Student: The target is a helix-turn-helix transcriptional regulator from Halomonas.

Target sequence: MSPRLLTEKQAAEYTGYRPTTFRQSRWTGQLGGHPAPKSIKIGRAVRYDRAELDAWIERITKLGASK

Starting nanobody, numbered sequentially along the chain: EVQLQASGGGLVQAGGSLRLSCAASGRTSSIRFMAWFRQAPGKEREFVTAIILTYGRTSYTDSVKGRFTISRDNAKNTVYLEMNSLKPEDTAVYYCATADPGGSPYDFSDSAYKYWGQGTQVTVSS

Structure prediction before any mutation:
């Protein structure tokens, strides 16, 4: 079972994007042509809620499937 | 640069099972996800399933959910498609595929994929 809060590298691995692409999404606001999933800052650390990543994947795949 | 080899197709009766394999070679460290597509006679090639190789997260088209299972063996650079409860409408040439390293694993169109294996024929008789 994956941890609930993922590091940026873990989030990239979880979603299947390259780590550098995932990191750039915080700067650009975009990932895979869609608004990027929300990140959480805890001090200097950046984390991603696994539930938010799952919801993000569902949103972007439903939009693709609807077309 | 990346080569994919699909195998395991055949003829089975409805309700039967088959297991397909897709072995990758070449620059396999650049592969982040792999997918299966299928093309029935007279139809366009359609997405079936995909797996994220690093974490194992899977996606399935609705018509195969609960019947097909994708899995991976990263040590062998191979993915598998276990097909159960096969129906005549599953009859198709099955292809494995992957995209360029920067590609999105959530773009299920065949045009999003660059590297393709040879097809393997699956025929399900009634």

All structures and binding effects here are predictions from modelled interfaces, not measurements.

Is Y55R/R57K/Y106L predicted to disrupt the binder's association with the target?

Tutor: Yes, severely, and no reliable pose emerges. In the starting binder's CDR2, Y55 rests on target E13 and Y14, while R57 hydrogen-bonds to target Y14 and forms a salt bridge with target D54. Y106, in CDR3, lies against target T15, Y17, W56, I57, I60 and T61. Losing aromatic surface may hurt, but no edit is isolated.

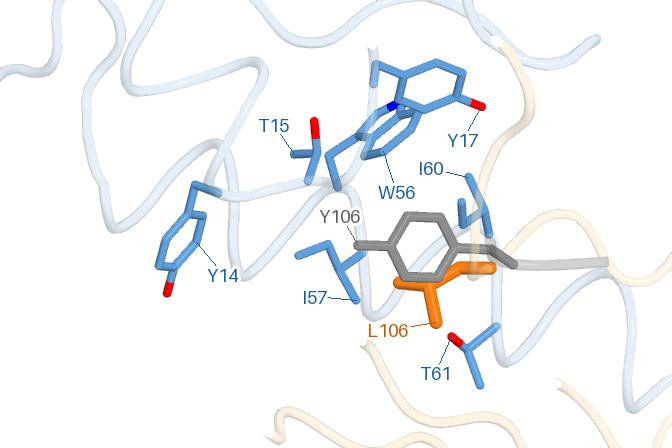
Y106L near target T15, Y17 and I60, with the old side chain gray, the new one orange and target residues blue. Here and below, any dashes link polar atoms that lie close in one sampled model; the description keeps to bonds found in a majority of the models.

Student: Is R57F/P105K expected to be a poorer binder than the current lead?

Tutor: Yes, far poorer, with an uncertain pose. Phenylalanine cannot pair with target D54, and lysine replaces a rigid CDR3 proline that sits against target G16 and Y17. Either could be responsible.

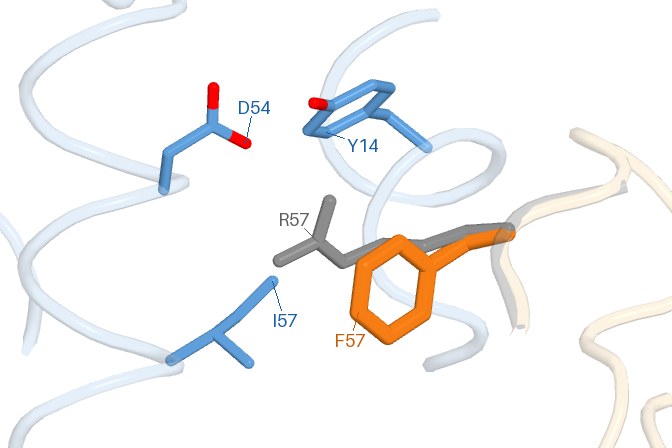
R57F laid onto the earlier pose, with target Y14, D54 and I57.

Student: Is R32K predicted to improve on the current lead?

Tutor: No, it is a step backward. The binder's R32, in CDR1, leans on target R18 despite their like charges. Lysine keeps that charge, and without a dependable pose the contacts don't explain the decline.

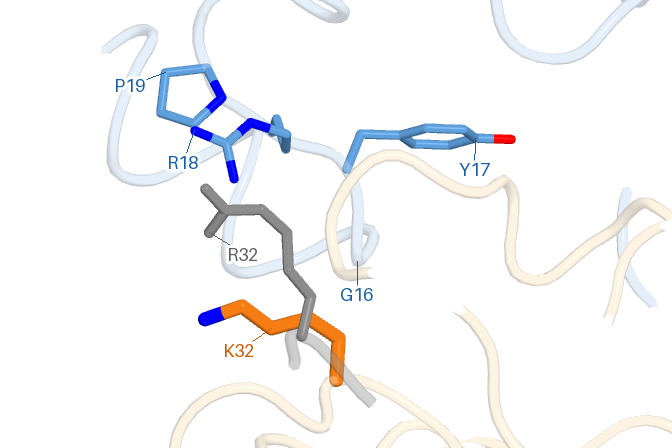
R32K beside target Y17, R18 and P19.

Student: How would you describe the impact of Y106F on binding?

Tutor: Negative, most likely. The binder's Y106 hydrogen-bonds to the backbone of target T15. Phenylalanine keeps the ring but lacks the hydroxyl, suggesting that this bond matters, though the mutant's placement is unclear.

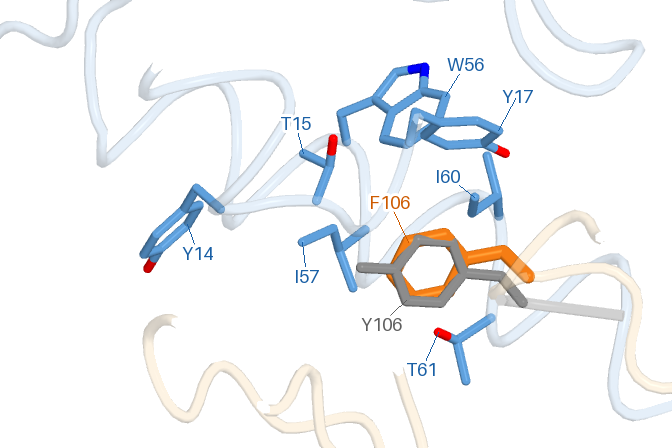
Y106F among target T15, Y17, I57 and I60.

Student: Does R32N/S104W make this a weaker binder?

Tutor: Yes, much weaker in the prediction, with no trustworthy pose. The binder's small S104, in CDR3, hydrogen-bonds to target Y17, and tryptophan may be too bulky there. Asparagine also shortens the side chain that reaches target R18, so the cause is ambiguous.

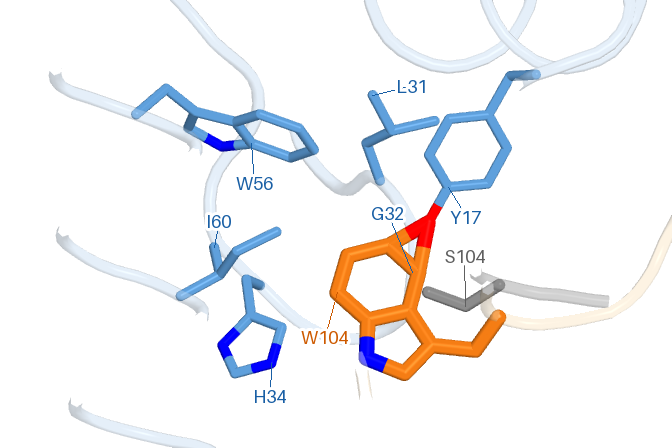
S104W near target Y17, L31 and G32.

Student: Does the binder bind better with S104H/Y106V/F108L?

Tutor: No, it is predicted to bind far worse, and its position is unresolved. Valine lacks the reach and hydroxyl of Y106, leucine replaces a ring resting on target T61, and histidine changes the partner of target Y17. Together they may strip CDR3 of its fit.

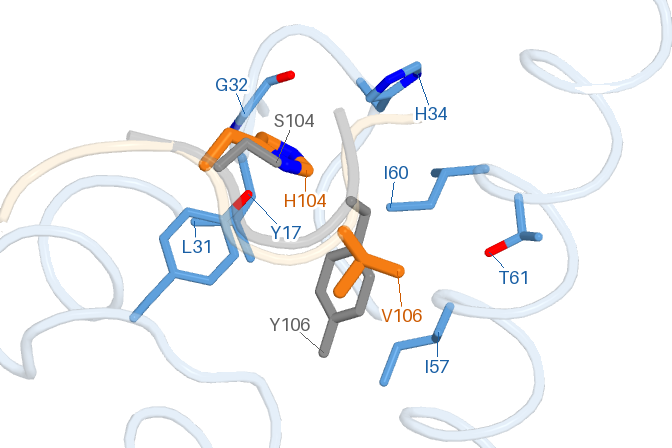
Y106V and S104H with target Y17, G32, I57 and I60.

Student: Does R32E/T54V/P101G disrupt association?

Tutor: Yes, a large loss is predicted, without a convincing pose. Glutamate might be expected to attract target R18, but glycine removes the proline touching that arginine and may loosen CDR3. Valine also cannot make the hydrogen bond from binder T54 to target E13's backbone. Their effects can't be separated.

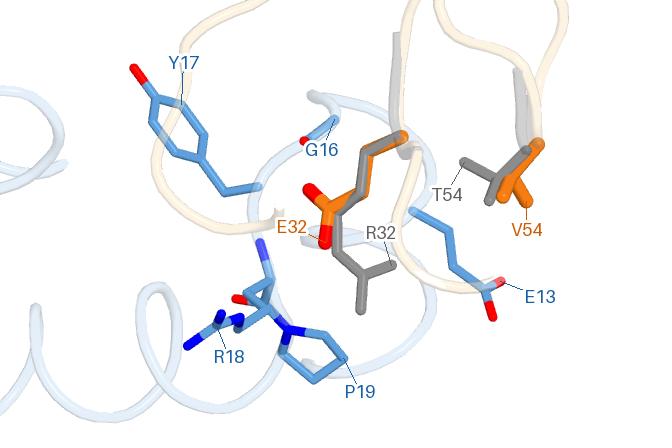
R32E and T54V laid onto the earlier pose, with target E13 and R18.

Student: Is Y55Q/R57N a poorer binder than the current lead?

Tutor: Yes, poorer by prediction, and the pose is doubtful. Glutamine offers no ring to lay against target E13 and Y14, while short, neutral asparagine cannot form a salt bridge with target D54. Both are plausible costs.

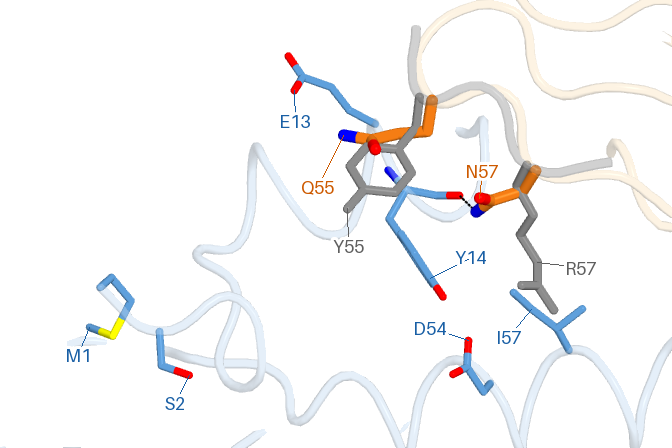
Y55Q and R57N beside target E13, Y14 and D54.

Student: Is I52T predicted to improve on the current lead?

Tutor: Yes, and it becomes the lead. In CDR2, isoleucine touches target T15 and G16, whereas threonine keeps only G16. The hydrogen bonds from binder T54 and R57 also disappear, so the contacts don't explain the gain. Perhaps a smaller, polar residue suits this stretch of target backbone.

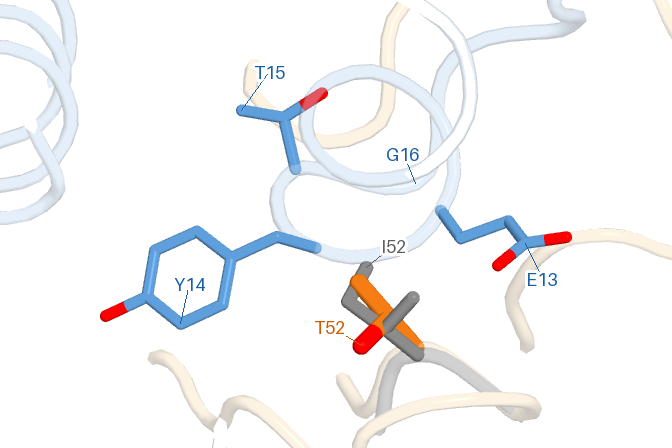
I52T next to target Y14, T15 and G16.

Student: What impact does R57K/S104Q have on binding?

Tutor: Positive, most likely, so both edits carry forward. K57 retains the salt bridge with target D54 and the contacts with target Y14 and I57. Q104 still touches target Y17, without serine's hydrogen bond. Elsewhere, binder T52 settles against target Y14 and T15, and binder S59 hydrogen-bonds to target T61, which Y106 leaves. The gain may reflect this reseating, and neither edit can claim it alone.

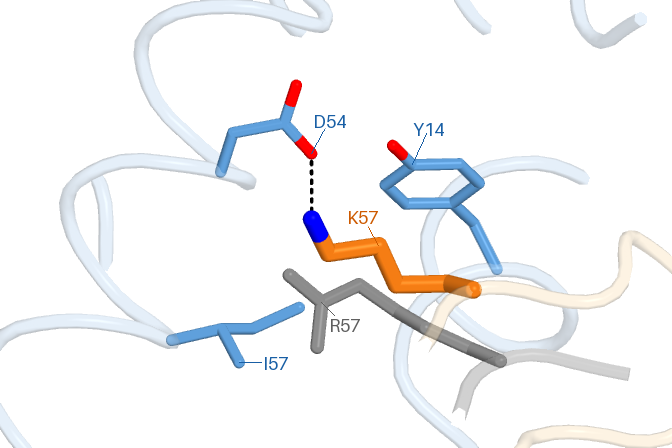
R57K with target Y14, D54 and I57.

Student: Does Y55F/P105E make this a weaker binder?

Tutor: Yes, it is modelled as much weaker, with no settled pose. The lead's Y55 spans target S2, Q10, E13 and Y14, a partly polar patch that may favor its hydroxyl. Glutamate puts a charge where proline meets the uncharged target G16 and Y17. Either could hurt.

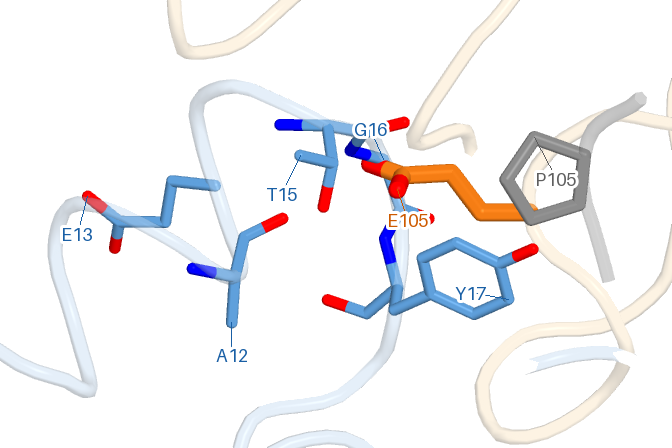
P105E laid onto the earlier pose, near target G16 and Y17.

Student: Does the binder bind better with T52G/P101V?

Tutor: No, far worse in the prediction, and it can't be placed reliably. The lead's T52 hydrogen-bonds to target Y14's backbone and fits against target Y14, T15 and G16, so glycine probably leaves a gap. P101 only grazes target R18, but replacing it could reshape CDR3.

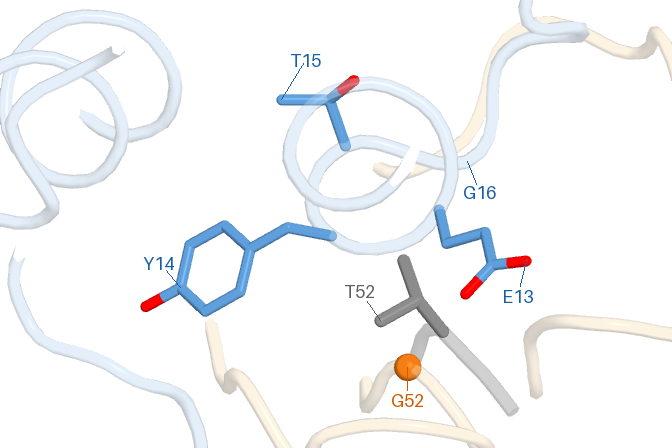
T52G beside target Y14, T15 and G16.

Student: Does T54K/G102D disrupt association?

Tutor: No, association is predicted to improve, making this the lead. Where CDR3's glycine hardly reaches target R18, D102 forms a salt bridge with it. K54 rests on target E13 as threonine does, with a complementary charge but no salt bridge. Binder Q104 shifts from target Y17 to target G32, and S59 trades its hydrogen bond for simple contact with target T61. The new charge pair is a plausible cause, though it isn't tested alone.

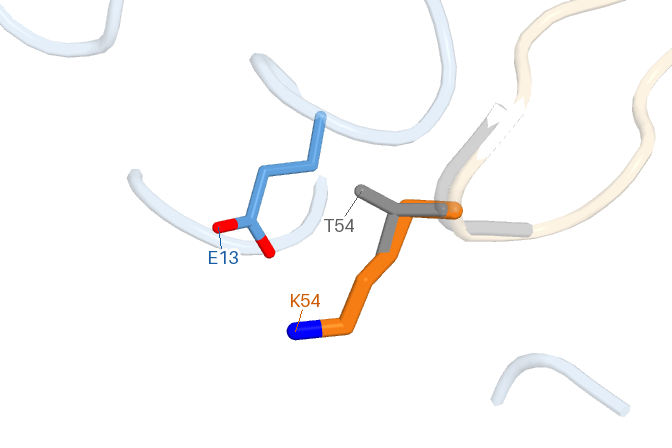
T54K alongside target E13.

Student: Is F33L a poorer binder than the current lead?

Tutor: Yes, it is predicted to be poorer. In CDR1, F33 just brushes target T15 and G16, and leucine brushes only T15. So small a contact change explains little, but the ring may support neighboring binder loops.

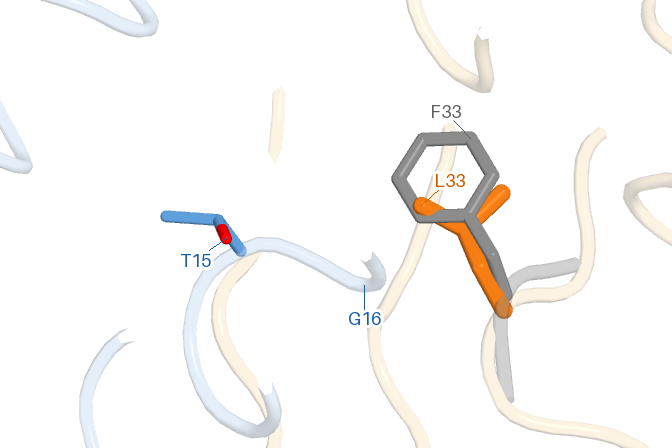
F33L near target T15 and G16.

Student: Is G103L predicted to improve on the current lead?

Tutor: No, it is a large step backward. Glycine in CDR3 skims target Y17, and leucine skims target R18 instead. Binder Y106 loses its backbone hydrogen bond to target T15, and F108 moves from target G64 and A65 toward I60. New contacts, including a salt bridge from binder D62 to target K62, apparently don't compensate for the displaced loop.

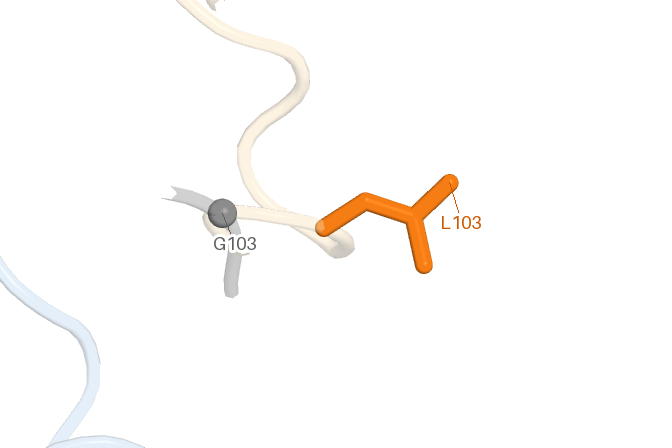
G103L, with the old binder laid onto the new pose and no target residue close enough to draw.

Student: How would you describe the impact of S29D/G103L/Q104N?

Tutor: Positive, most likely, and all three enter the lead. Q104 merely touches target G32, whereas the shorter N104 also hydrogen-bonds to that residue's backbone and to target Y17. Binder S59 regains its bond to target T61, and binder D107 pairs with target K67. Position 29 in CDR1 has no steady contact before or after, and L103 has none either. Since G103L alone is harmful, its companions appear to offset it, possibly through the asparagine's bonds.

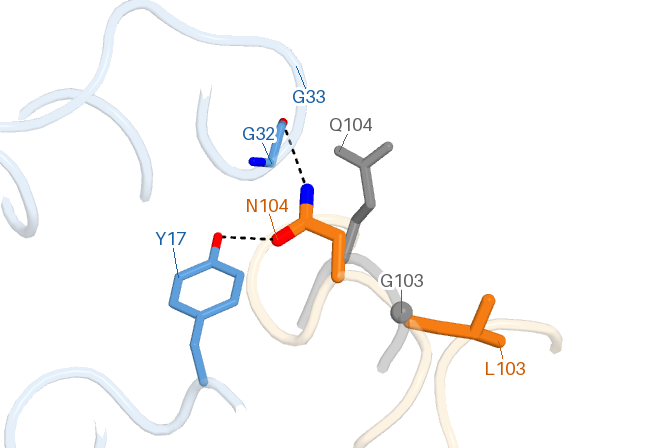
Q104N and G103L with target Y17, G32 and G33.

Student: Does Y55S/S59L/P101W make this a weaker binder?

Tutor: Yes, much weaker by prediction, with an unreliable pose. Serine cannot cover the target patch under Y55, leucine cannot hydrogen-bond to target T61, and tryptophan may crowd target R18 where proline fits. Any of these could contribute.

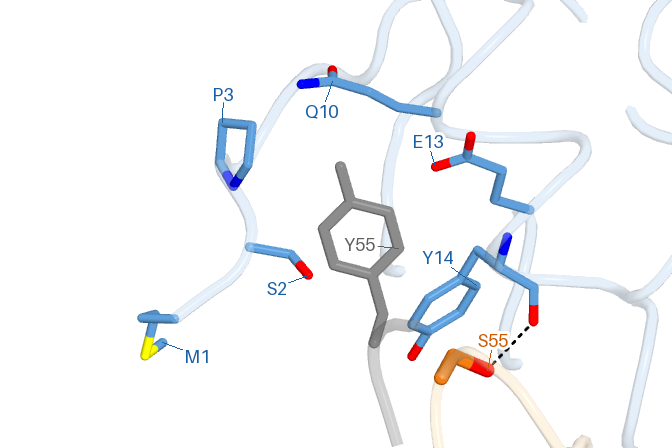
Y55S near target S2, Q10, E13 and Y14.

Student: Does the binder bind better with F108L?

Tutor: No, it is predicted to bind far worse. The binder's F108 lies along a target helix at T61, G64 and A65. Those small residues probably leave a shallow surface that a flat ring covers better than leucine, although the mutant yields no clear pose to confirm this.

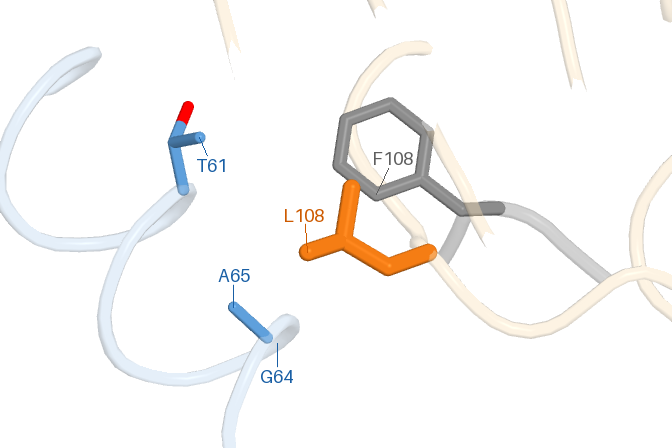
F108L beside target T61, G64 and A65.

Student: Which design is best overall?

Tutor: The one carrying S29D/I52T/T54K/R57K/G102D/G103L/S104N. It is predicted to bind far better than the start, with a confidently modelled interface.

Final sequence: EVQLQASGGGLVQAGGSLRLSCAASGRTDSIRFMAWFRQAPGKEREFVTAITLKYGKTSYTDSVKGRFTISRDNAKNTVYLEMNSLKPEDTAVYYCATADPDLNPYDFSDSAYKYWGQGTQVTVSS

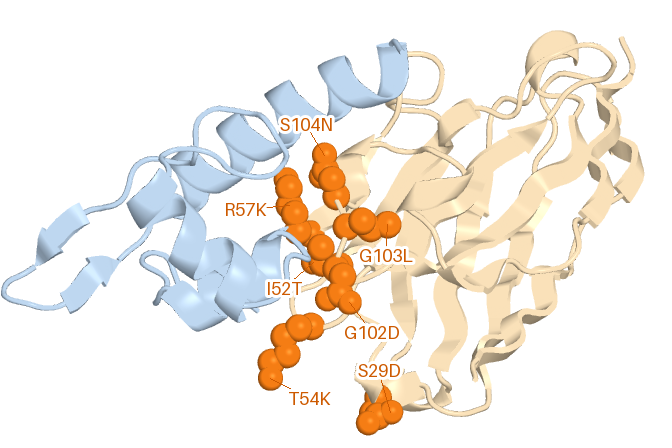
The final complex, with the target pale blue, the binder pale orange and side chains that differ from the start as orange spheres.

Student: What does this target want from a binder?

Tutor: The predictions favor two aromatic anchors in CDR3: Y106, bonding to target T15's backbone amid target Y17, I57 and I60, and F108, covering target T61, G64 and A65. Small polar residues suit the target's exposed backbone, with binder T52 at Y14 and binder N104 at G32. Opposite charges complete the interface: binder K57, D102, D107 and framework K65 pair with target D54, R18, K67 and E58, respectively, though none is tested alone.

The predictions argue against removing Y106's hydroxyl, shrinking F108 or F33, swapping binder R32 for lysine, or introducing G103L by itself. They also favor keeping binder Y55 over target E13 and Y14, along with P101 and P105, though that evidence comes only from combined edits.